The starting design is a helical minibinder of 91 residues that sits across several loops and strands of its target, a TfoX N-terminal domain-containing protein from Sphingomonadales. All structures and binding effects here are computed predictions, not laboratory measurements.

Target: MATDRRTVEFLVEQMAGGGTVSAKAMFGEFGIYCDGKMVALVCDDHLFVKPTGGGRAFAAGSEEAPPYPGAKPCLLIDAEKWDDREWLAEIVRITSQELPAPKVRTKRKSG

Starting design: QISKKQFLKLLKAIINLVKNEDFLNKTMKEQKEYNEVEDEEEQYEEFENTFGVEDEEVEKLLKNLSKKQFIAVLYLIIQAYRIYLRLKRAQ

Predicted starting complex, target first:
Amino acid sequence: MATDRRTVEFLVEQMAGGGTVSAKAMFGEFGIYCDGKMVALVCDDHLFVKPTGGGRAFAAGSEEAPPYPGAKPCLLIDAEKWDDREWLAEIVRITSQELPAPKVRTKRKSG
Amino acid sequence: QISKKQFLKLLKAIINLVKNEDFLNKTMKEQKEYNEVEDEEEQYEEFENTFGVEDEEVEKLLKNLSKKQFIAVLYLIIQAYRIYLRLKRAQ
């Protein structure tokens, strides 16, 4: 396992103020969910938050990088932020609120 | 550090591998050992939402895959990258 599950459990605990936060192992790494939406990935012990307009503004200056080849660039959250529960809760809350609801489907003739 | 040309080569090679039914089945058994998302539709949707190379050729290659093949391709890309990173750190 590339990412230590204890790292993910710590991050989930730190994010708890942002909503109902959990993690699932996925593709050999971890997806972090808040209120039923996958808001972040943890790949190779690095935290990547899905970008949103509000999230970028809140985390201004954060590097953006794909968690793996072919993935969309995400906000790479420096490990020094991981001890700041209020900061982590806030970016998770913003991201969850701005991402679309789960299981959104596009209608065939909407274009 | 992977160029678009290198990524396309990797993607096409992986797609060719998962077209072999025996290889696909072995890959799917392996990925299930590292996966807590039980629903293949949910896995497919989360990867599609995360995978975002805006390239027409990539999209066409991915659209021709079954859901099992798509999941296997994603798993293999992530495993290959994980190995690559470990090898770089060992240097």
């Amino acid at each position: 396992m590339a990412t230590d599950r204890r790292t993910v459990e710590f991050l989930v605990e730190q994010m708890a103020g942002g909503g109902t936060v959990s993690a699932k192992a996925m593709f050999g790494e971890f997806g972090i969910y808040c209120d039923g939406k996958m808001v972040a990935l943890v790949c190779d012990d690095h935290l990547f938050v899905k970008p949103t307009g509000g999230g970028r503004a809140f985390a201004a200056g954060s590097e953006e990088a794909p968690p793996y080849p072919g993935a969309k660039p995400c906000l790479l959250i420096d490990a020094e932020k991981w001890d700041d529960r209020e900061w982590l809760a806030e970016i998770v809350r913003i991201t969850s609120q701005e991402l679309p609801a789960p299981k959104v489907r596009t209608k065939r003739k909407s274009g | 550090q992977i160029s678009k040309k290198q990524f396309l080569k990797l993607l096409k090679a992986i797609i060719n591998l998962v077209k072999n039914e025996d290889f696909l089945n072995k890959t799917m058994k392996e990925q299930k050992e590292y996966n807590e998302v039980e629903d293949e539709e949910e896995q497919y949707e989360e990867f599609e939402n995360t995978f975002g190379v805006e390239d027409e050729e990539v999209e066409k290659l991915l659209k021709n895959l079954s859901k099992k093949q798509f999941i296997a391709v994603l798993y293999l890309i992530i495993q290959a990258y994980r190995i690559y990173l470990r090898l770089k750190r060992a240097q």

The binder's third and fifth helices supply most of the interface, with Phe47 and Ile78 lying against target Phe27 and Tyr68. Binder residues 49 to 52 make backbone hydrogen bonds with the target loop carrying Gly70 and Lys72. Binder Glu36, in a loop, pairs with the backbone of target Ala25 and forms a salt bridge with target Arg5. Each trial modifies the best design so far, which I call the working design.

Trial 1 makes E36Y and R82F. Under these substitutions, predicted affinity falls steeply. Binder Glu36 and Arg82 had formed salt bridges with target Arg5 and Glu29, respectively, and the variant has no reliable placement. Aromatic rings cannot supply those charges, which probably matters, though the two effects cannot be separated.

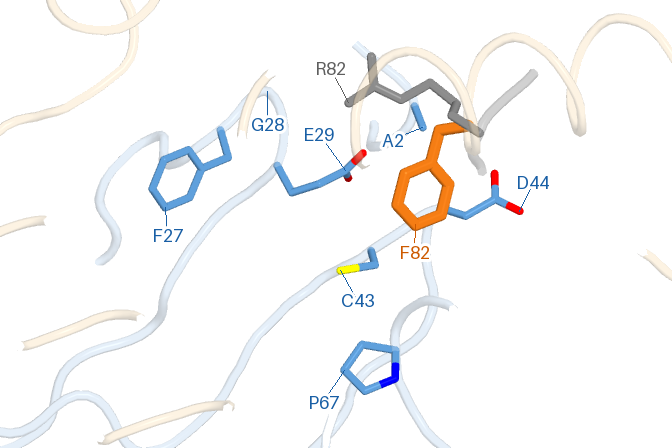
R82F near target Ala2, Gly28 and Glu29, with the old side chain in gray, the new one in orange and target residues in blue. Only one of the repeated predictions is pictured each time, with dashes for its possible hydrogen bonds; the text follows the consensus of the predictions, so the two can differ.

Trial 2 pairs E36M with I71N, which together are expected to weaken the complex greatly. No dependable binding mode emerges. Methionine gives up the charge facing target Arg5, while asparagine puts a polar group in the fifth helix where Ile71 only grazed target Phe27. Either could be responsible.

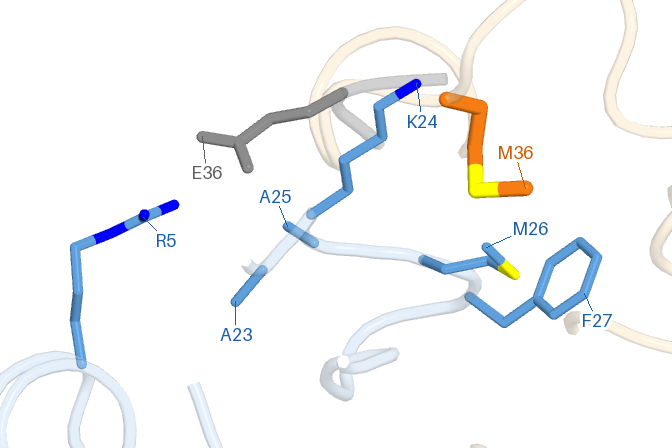
E36M, overlaid on the earlier design's pose, near target Arg5, Lys24 and Ala25.

In trial 3, carrying L74N and Y81W, the binder is predicted to bind better than the working design, and both substitutions are kept. Both lie in the fifth helix. Position 74 stays on the fringe of target Phe27 and Tyr68, while Trp81 rests against target Tyr68 and Pro69 as the tyrosine did. Its larger ring may cover them better, but neither change is tested alone. Elsewhere, binder Tyr34 gains packing and a backbone hydrogen bond with target Phe27, binder Gln43 eases away from that ring, and binder Glu46 loses its salt bridge to target Lys50.

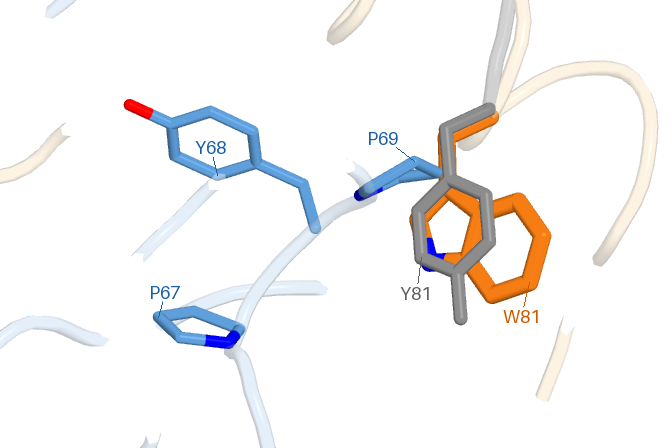
Y81W beside target Pro67, Tyr68 and Pro69.

With E41N and E46K in trial 4, modelled binding weakens sharply, and the binder's position becomes uncertain. In the third helix, Glu41 had only brushed target Lys107, but Glu46 lay against target Met38 and paired with target Arg105. Reversing a charge beside that arginine seems the likelier cause.

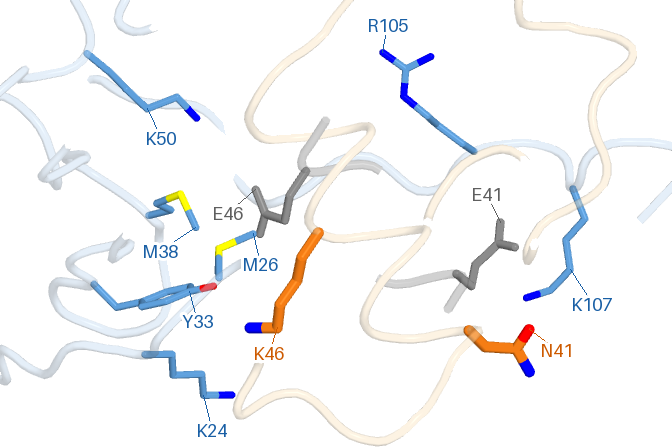
E46K and E41N with target Met38, Lys50, Arg105 and Lys107.

Trial 5 makes E38I, under which computed affinity drops a long way. Binder Glu38 is a loop residue with no lasting target contact, and the variant cannot be placed reliably, so contacts do not explain this. A branched, hydrophobic side chain might disturb the loop that presents binder Glu36.

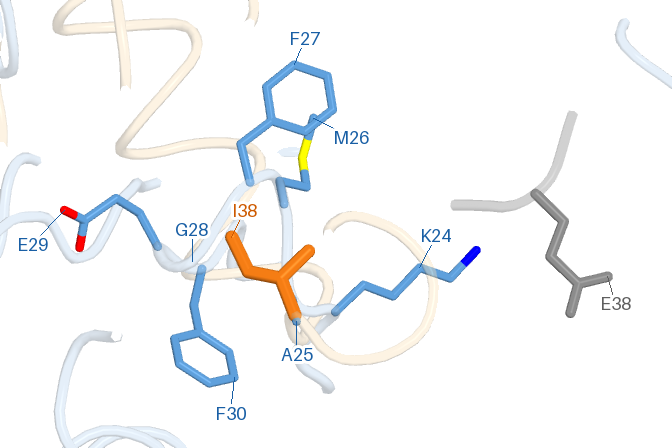
E38I, superimposed on the earlier design's pose, with target residues Lys24 through Phe30.

In trial 6, E46D and T50F are expected to weaken the complex considerably. The shorter Asp46 hydrogen-bonds to target Tyr33 instead of reaching target Met38 and Arg105. Phe50 meets target Leu41 but loses threonine's contact with target Tyr68 and its backbone hydrogen bond to target Lys72, and binder Asn49 also lets go of that lysine. The ring may be prying the backbones apart, although the lost salt bridge could matter as much.

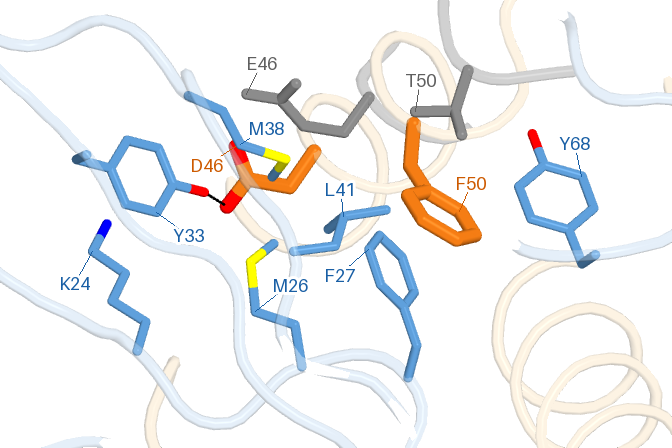
T50F and E46D among target Tyr33, Met38, Leu41 and Tyr68.

Carrying I2F, E36Q and G52S in trial 7, the binder has poorer predicted binding than the working design. Phe2 keeps the N-terminal contact with target Pro69, and Ser52 keeps the backbone bond to target Gly70 while adding contact with target Lys72. Gln36 preserves the hydrogen bonds to target Ala25 but loses the salt bridge to target Arg5. That suggests the charge itself is useful, with the caveat that three positions change together.

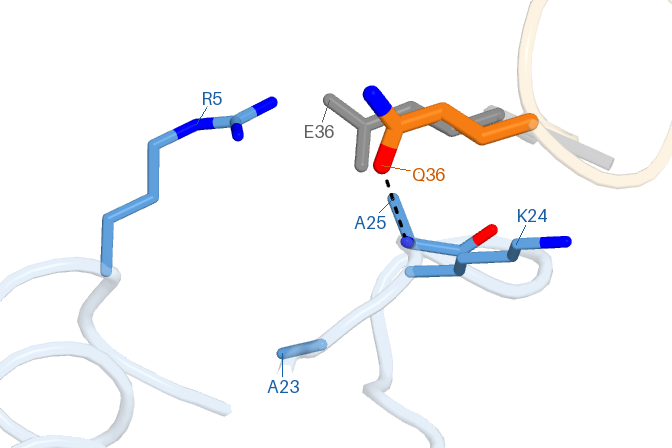
E36Q beside target Arg5, Ala23, Lys24 and Ala25.

With E45P in trial 8, predicted binding weakens severely. Binder Glu45 had leaned against target Arg105, and the variant finds no convincing pose. Proline lacks the amide hydrogen a helix relies on, so it probably distorts the third helix as well as removing an acid near the arginine.

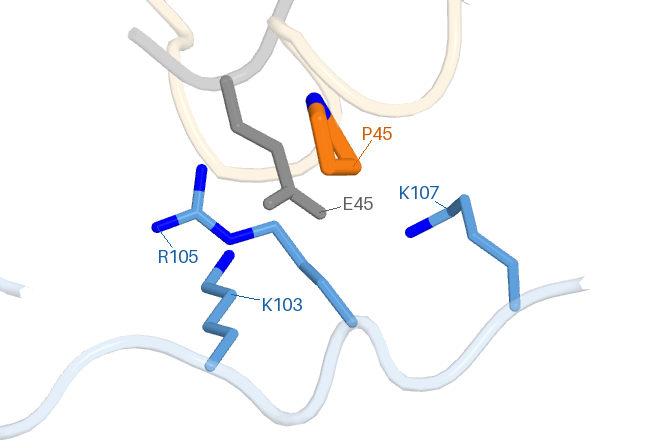
E45P, laid over the earlier design's pose, near target Lys103, Arg105 and Lys107.

Trial 9 makes D39Q. Under this substitution, modelled affinity moves far downward and the docking becomes uncertain. Binder Asp39 has no persistent target contact that would account for the loss. It may help shape the loop leading into the third helix, or contribute useful negative charge.

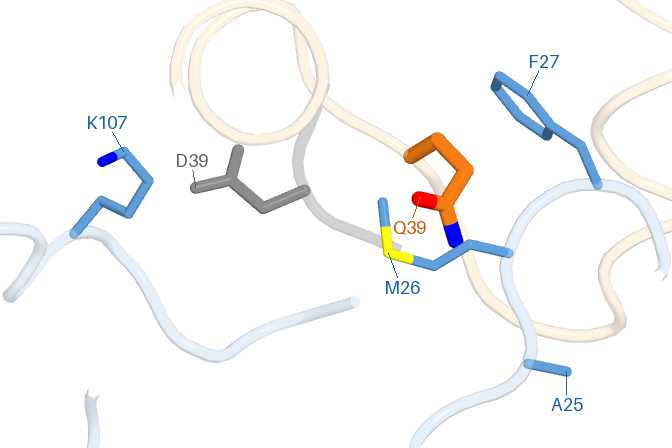
D39Q, placed on the earlier design's pose, with target Ala25, Met26, Phe27 and Lys107.

Trial 10 combines N35E and E36D, which are expected to leave the complex much weaker. Binder Asn35 had touched target Phe27, next to the hold of Glu36 on target Arg5 and Ala25, and no trustworthy arrangement remains. Aspartate keeps the charge but may be too short, and glutamate at 35 may suit an aromatic neighbour poorly.

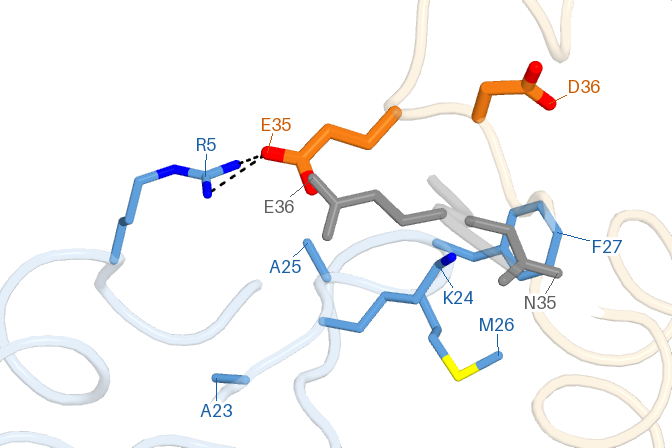
E36D and N35E near target Arg5, Ala25, Met26 and Phe27.

Carrying I78W in trial 11, the binder is predicted to bind far less well than the working design. From the fifth helix, Ile78 contacts target Phe27 and Tyr68. Tryptophan retains both and reaches target Met26 and Glu29, but binder Ile77 comes off target Pro69. The ring is probably too bulky here, gaining neighbours at the expense of fit.

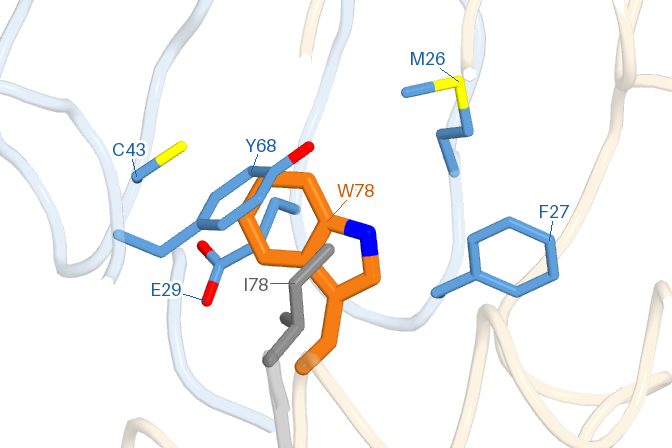
I78W among target Met26, Phe27, Glu29 and Tyr68.

With T50Q in trial 12, computed binding improves, and the substitution joins the working design. At the end of the third helix, Gln50 shifts its packing from target Tyr68 to Leu41 while keeping the backbone bond to target Lys72. Binder Glu46 also regains its salt bridge to target Lys50. Phenylalanine reached the same leucine, so glutamine's advantage may be that a slim, flexible chain gets there with the backbone pairing intact.

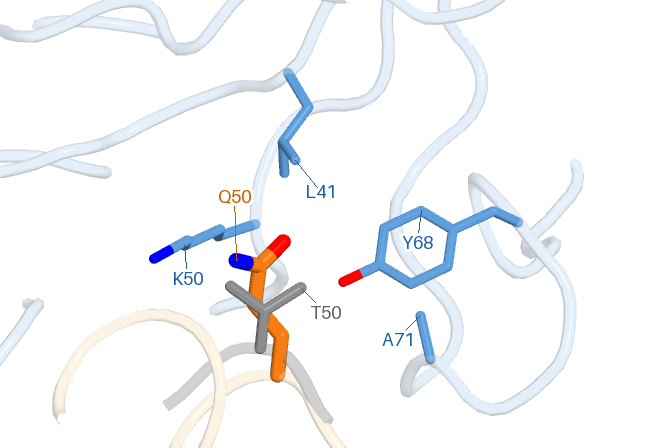
T50Q with target Leu41, Lys50, Tyr68 and Ala71.

Trial 13 makes N49D and F70K, under which predicted affinity falls markedly. Asp49 keeps its bond to target Lys72 and adds a salt bridge to target Arg105, while binder Asn74 and Arg82 gain hydrogen bonds to target Tyr68 and Gly28. However, binder Tyr34 loses its hold on target Phe27 and Gly28. Binder position 70 has no steady contact in either form, so lysine there might act by upsetting the binder's own packing.

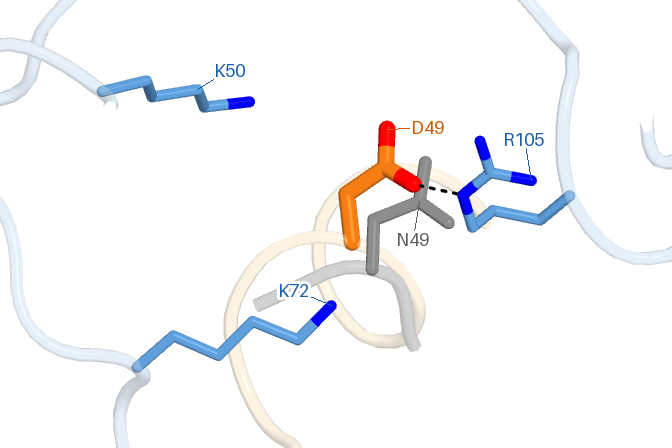
N49D near target Lys50, Lys72 and Arg105.

In trial 14, Q43L is expected to weaken the complex substantially. Leucine, in the third helix, settles against target Phe27, which glutamine only skimmed, while binder Val53 loses touch with target Gly70. Leucine beside an aromatic ring looks chemically reasonable, and these contacts do not readily explain so large a loss.

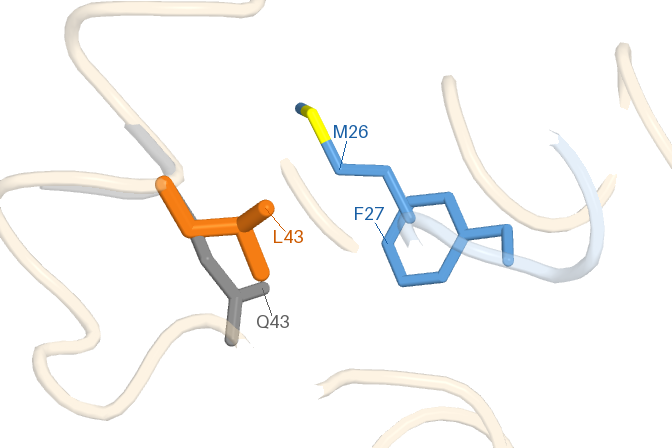
Q43L beside target Met26 and Phe27.

Carrying Y34M and E42Y in trial 15, the binder is heavily impaired in modelled binding relative to the working design, and its pose is unresolved. Tyr34, in the second helix, had lain against target Phe27 and bonded to the backbone there and at Gly28, while Glu42 touched target Arg105. Losing either the ring or the acid could plausibly do the damage.

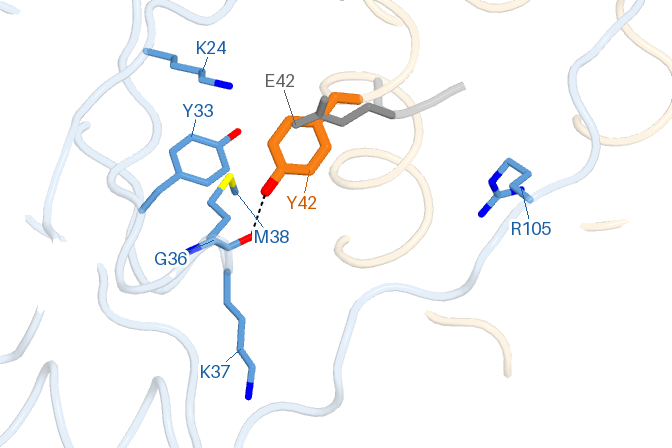
E42Y near target Lys24, Tyr33, Met38 and Arg105.

With Y75L and R89N in trial 16, predicted binding weakens greatly, leaving no credible placement. Along the fifth helix, Tyr75 had rested on target Phe27, and Arg89 had paired with target Asp44. Leucine offers less surface and asparagine has no charge, so both may contribute.

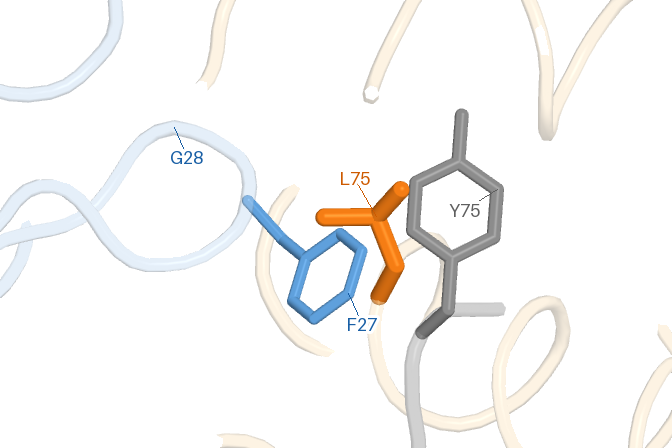
Y75L beside target Phe27 and Gly28.

Trial 17 makes V37M, Q43L and G52D. Under these substitutions, predicted affinity moves upward, and all three are kept. In the loop, Met37 contacts target Met26 and gives up valine's contact with target Lys24. Leu43 again meets target Phe27. Asp52 retains the backbone bond to target Gly70 and lies against target Lys72, where its charge may help. Binder Asn35 and Phe47 gain contacts with target Met26 and Tyr68, respectively.

Binder Val53 again leaves target Gly70, so that loss alone is unlikely to explain trial 14. Since Q43L fared badly by itself, its companions apparently accommodate or outweigh it, though their shares are unknown.

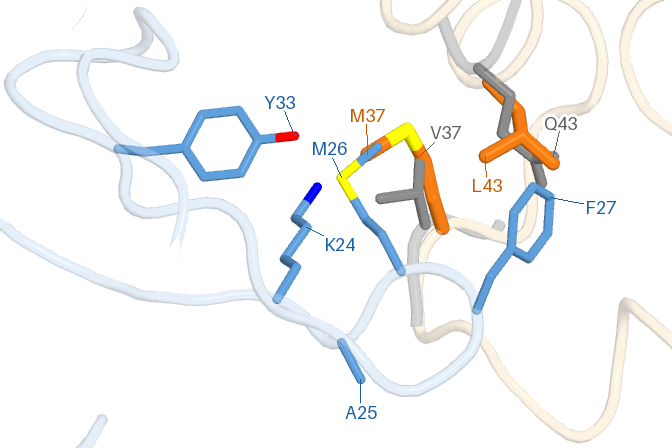
V37M and Q43L with target Lys24, Met26, Phe27 and Tyr33.

The best design overall carries V37M, Q43L, T50Q, G52D, L74N and Y81W. It is predicted to bind far better than the start, with a confidently modelled interface.

Final design: QISKKQFLKLLKAIINLVKNEDFLNKTMKEQKEYNEMEDEEELYEEFENQFDVEDEEVEKLLKNLSKKQFIAVNYLIIQAWRIYLRLKRAQ

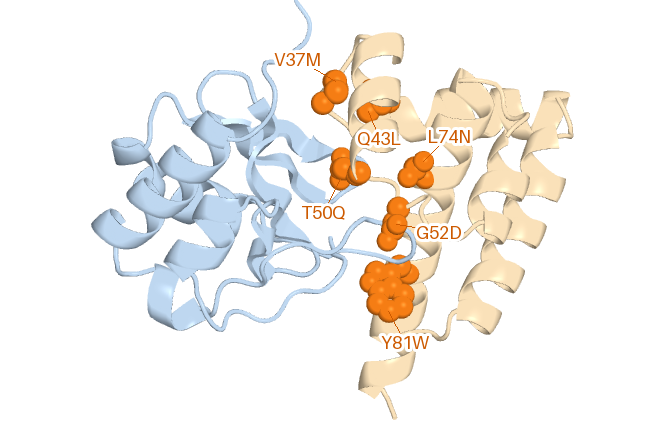
The whole final complex, with the target in pale blue, the binder in pale orange and side chains that differ from the start as orange spheres.

For this target, the predictions favor fitted hydrophobic cover over its Met26, Phe27, Tyr68 and Pro69. The binder provides that with aromatics at 34, 47, 75 and 81, a compact isoleucine at 78, and Met37, with Leu43 supported only alongside Met37 and Asp52. They also favor backbone pairing from binder 34 and 36 to target residues 25 to 28, and from binder 49, 50 and 52 to target Gly70 and Lys72. Glutamine suits binder position 50, where it hydrogen-bonds to target Tyr68 in the final complex.

Around that core, the predictions favor complementary charge: binder Glu36 facing target Arg5, glutamates at 42, 45 and 46 near target Lys24 and Arg105, and binder Arg89 facing target Asp44. They argue against large rings at binder 78 and probably 50, proline within the third helix, and replacing the loop acids at 38 and 39, even though those make no steady contact with the target.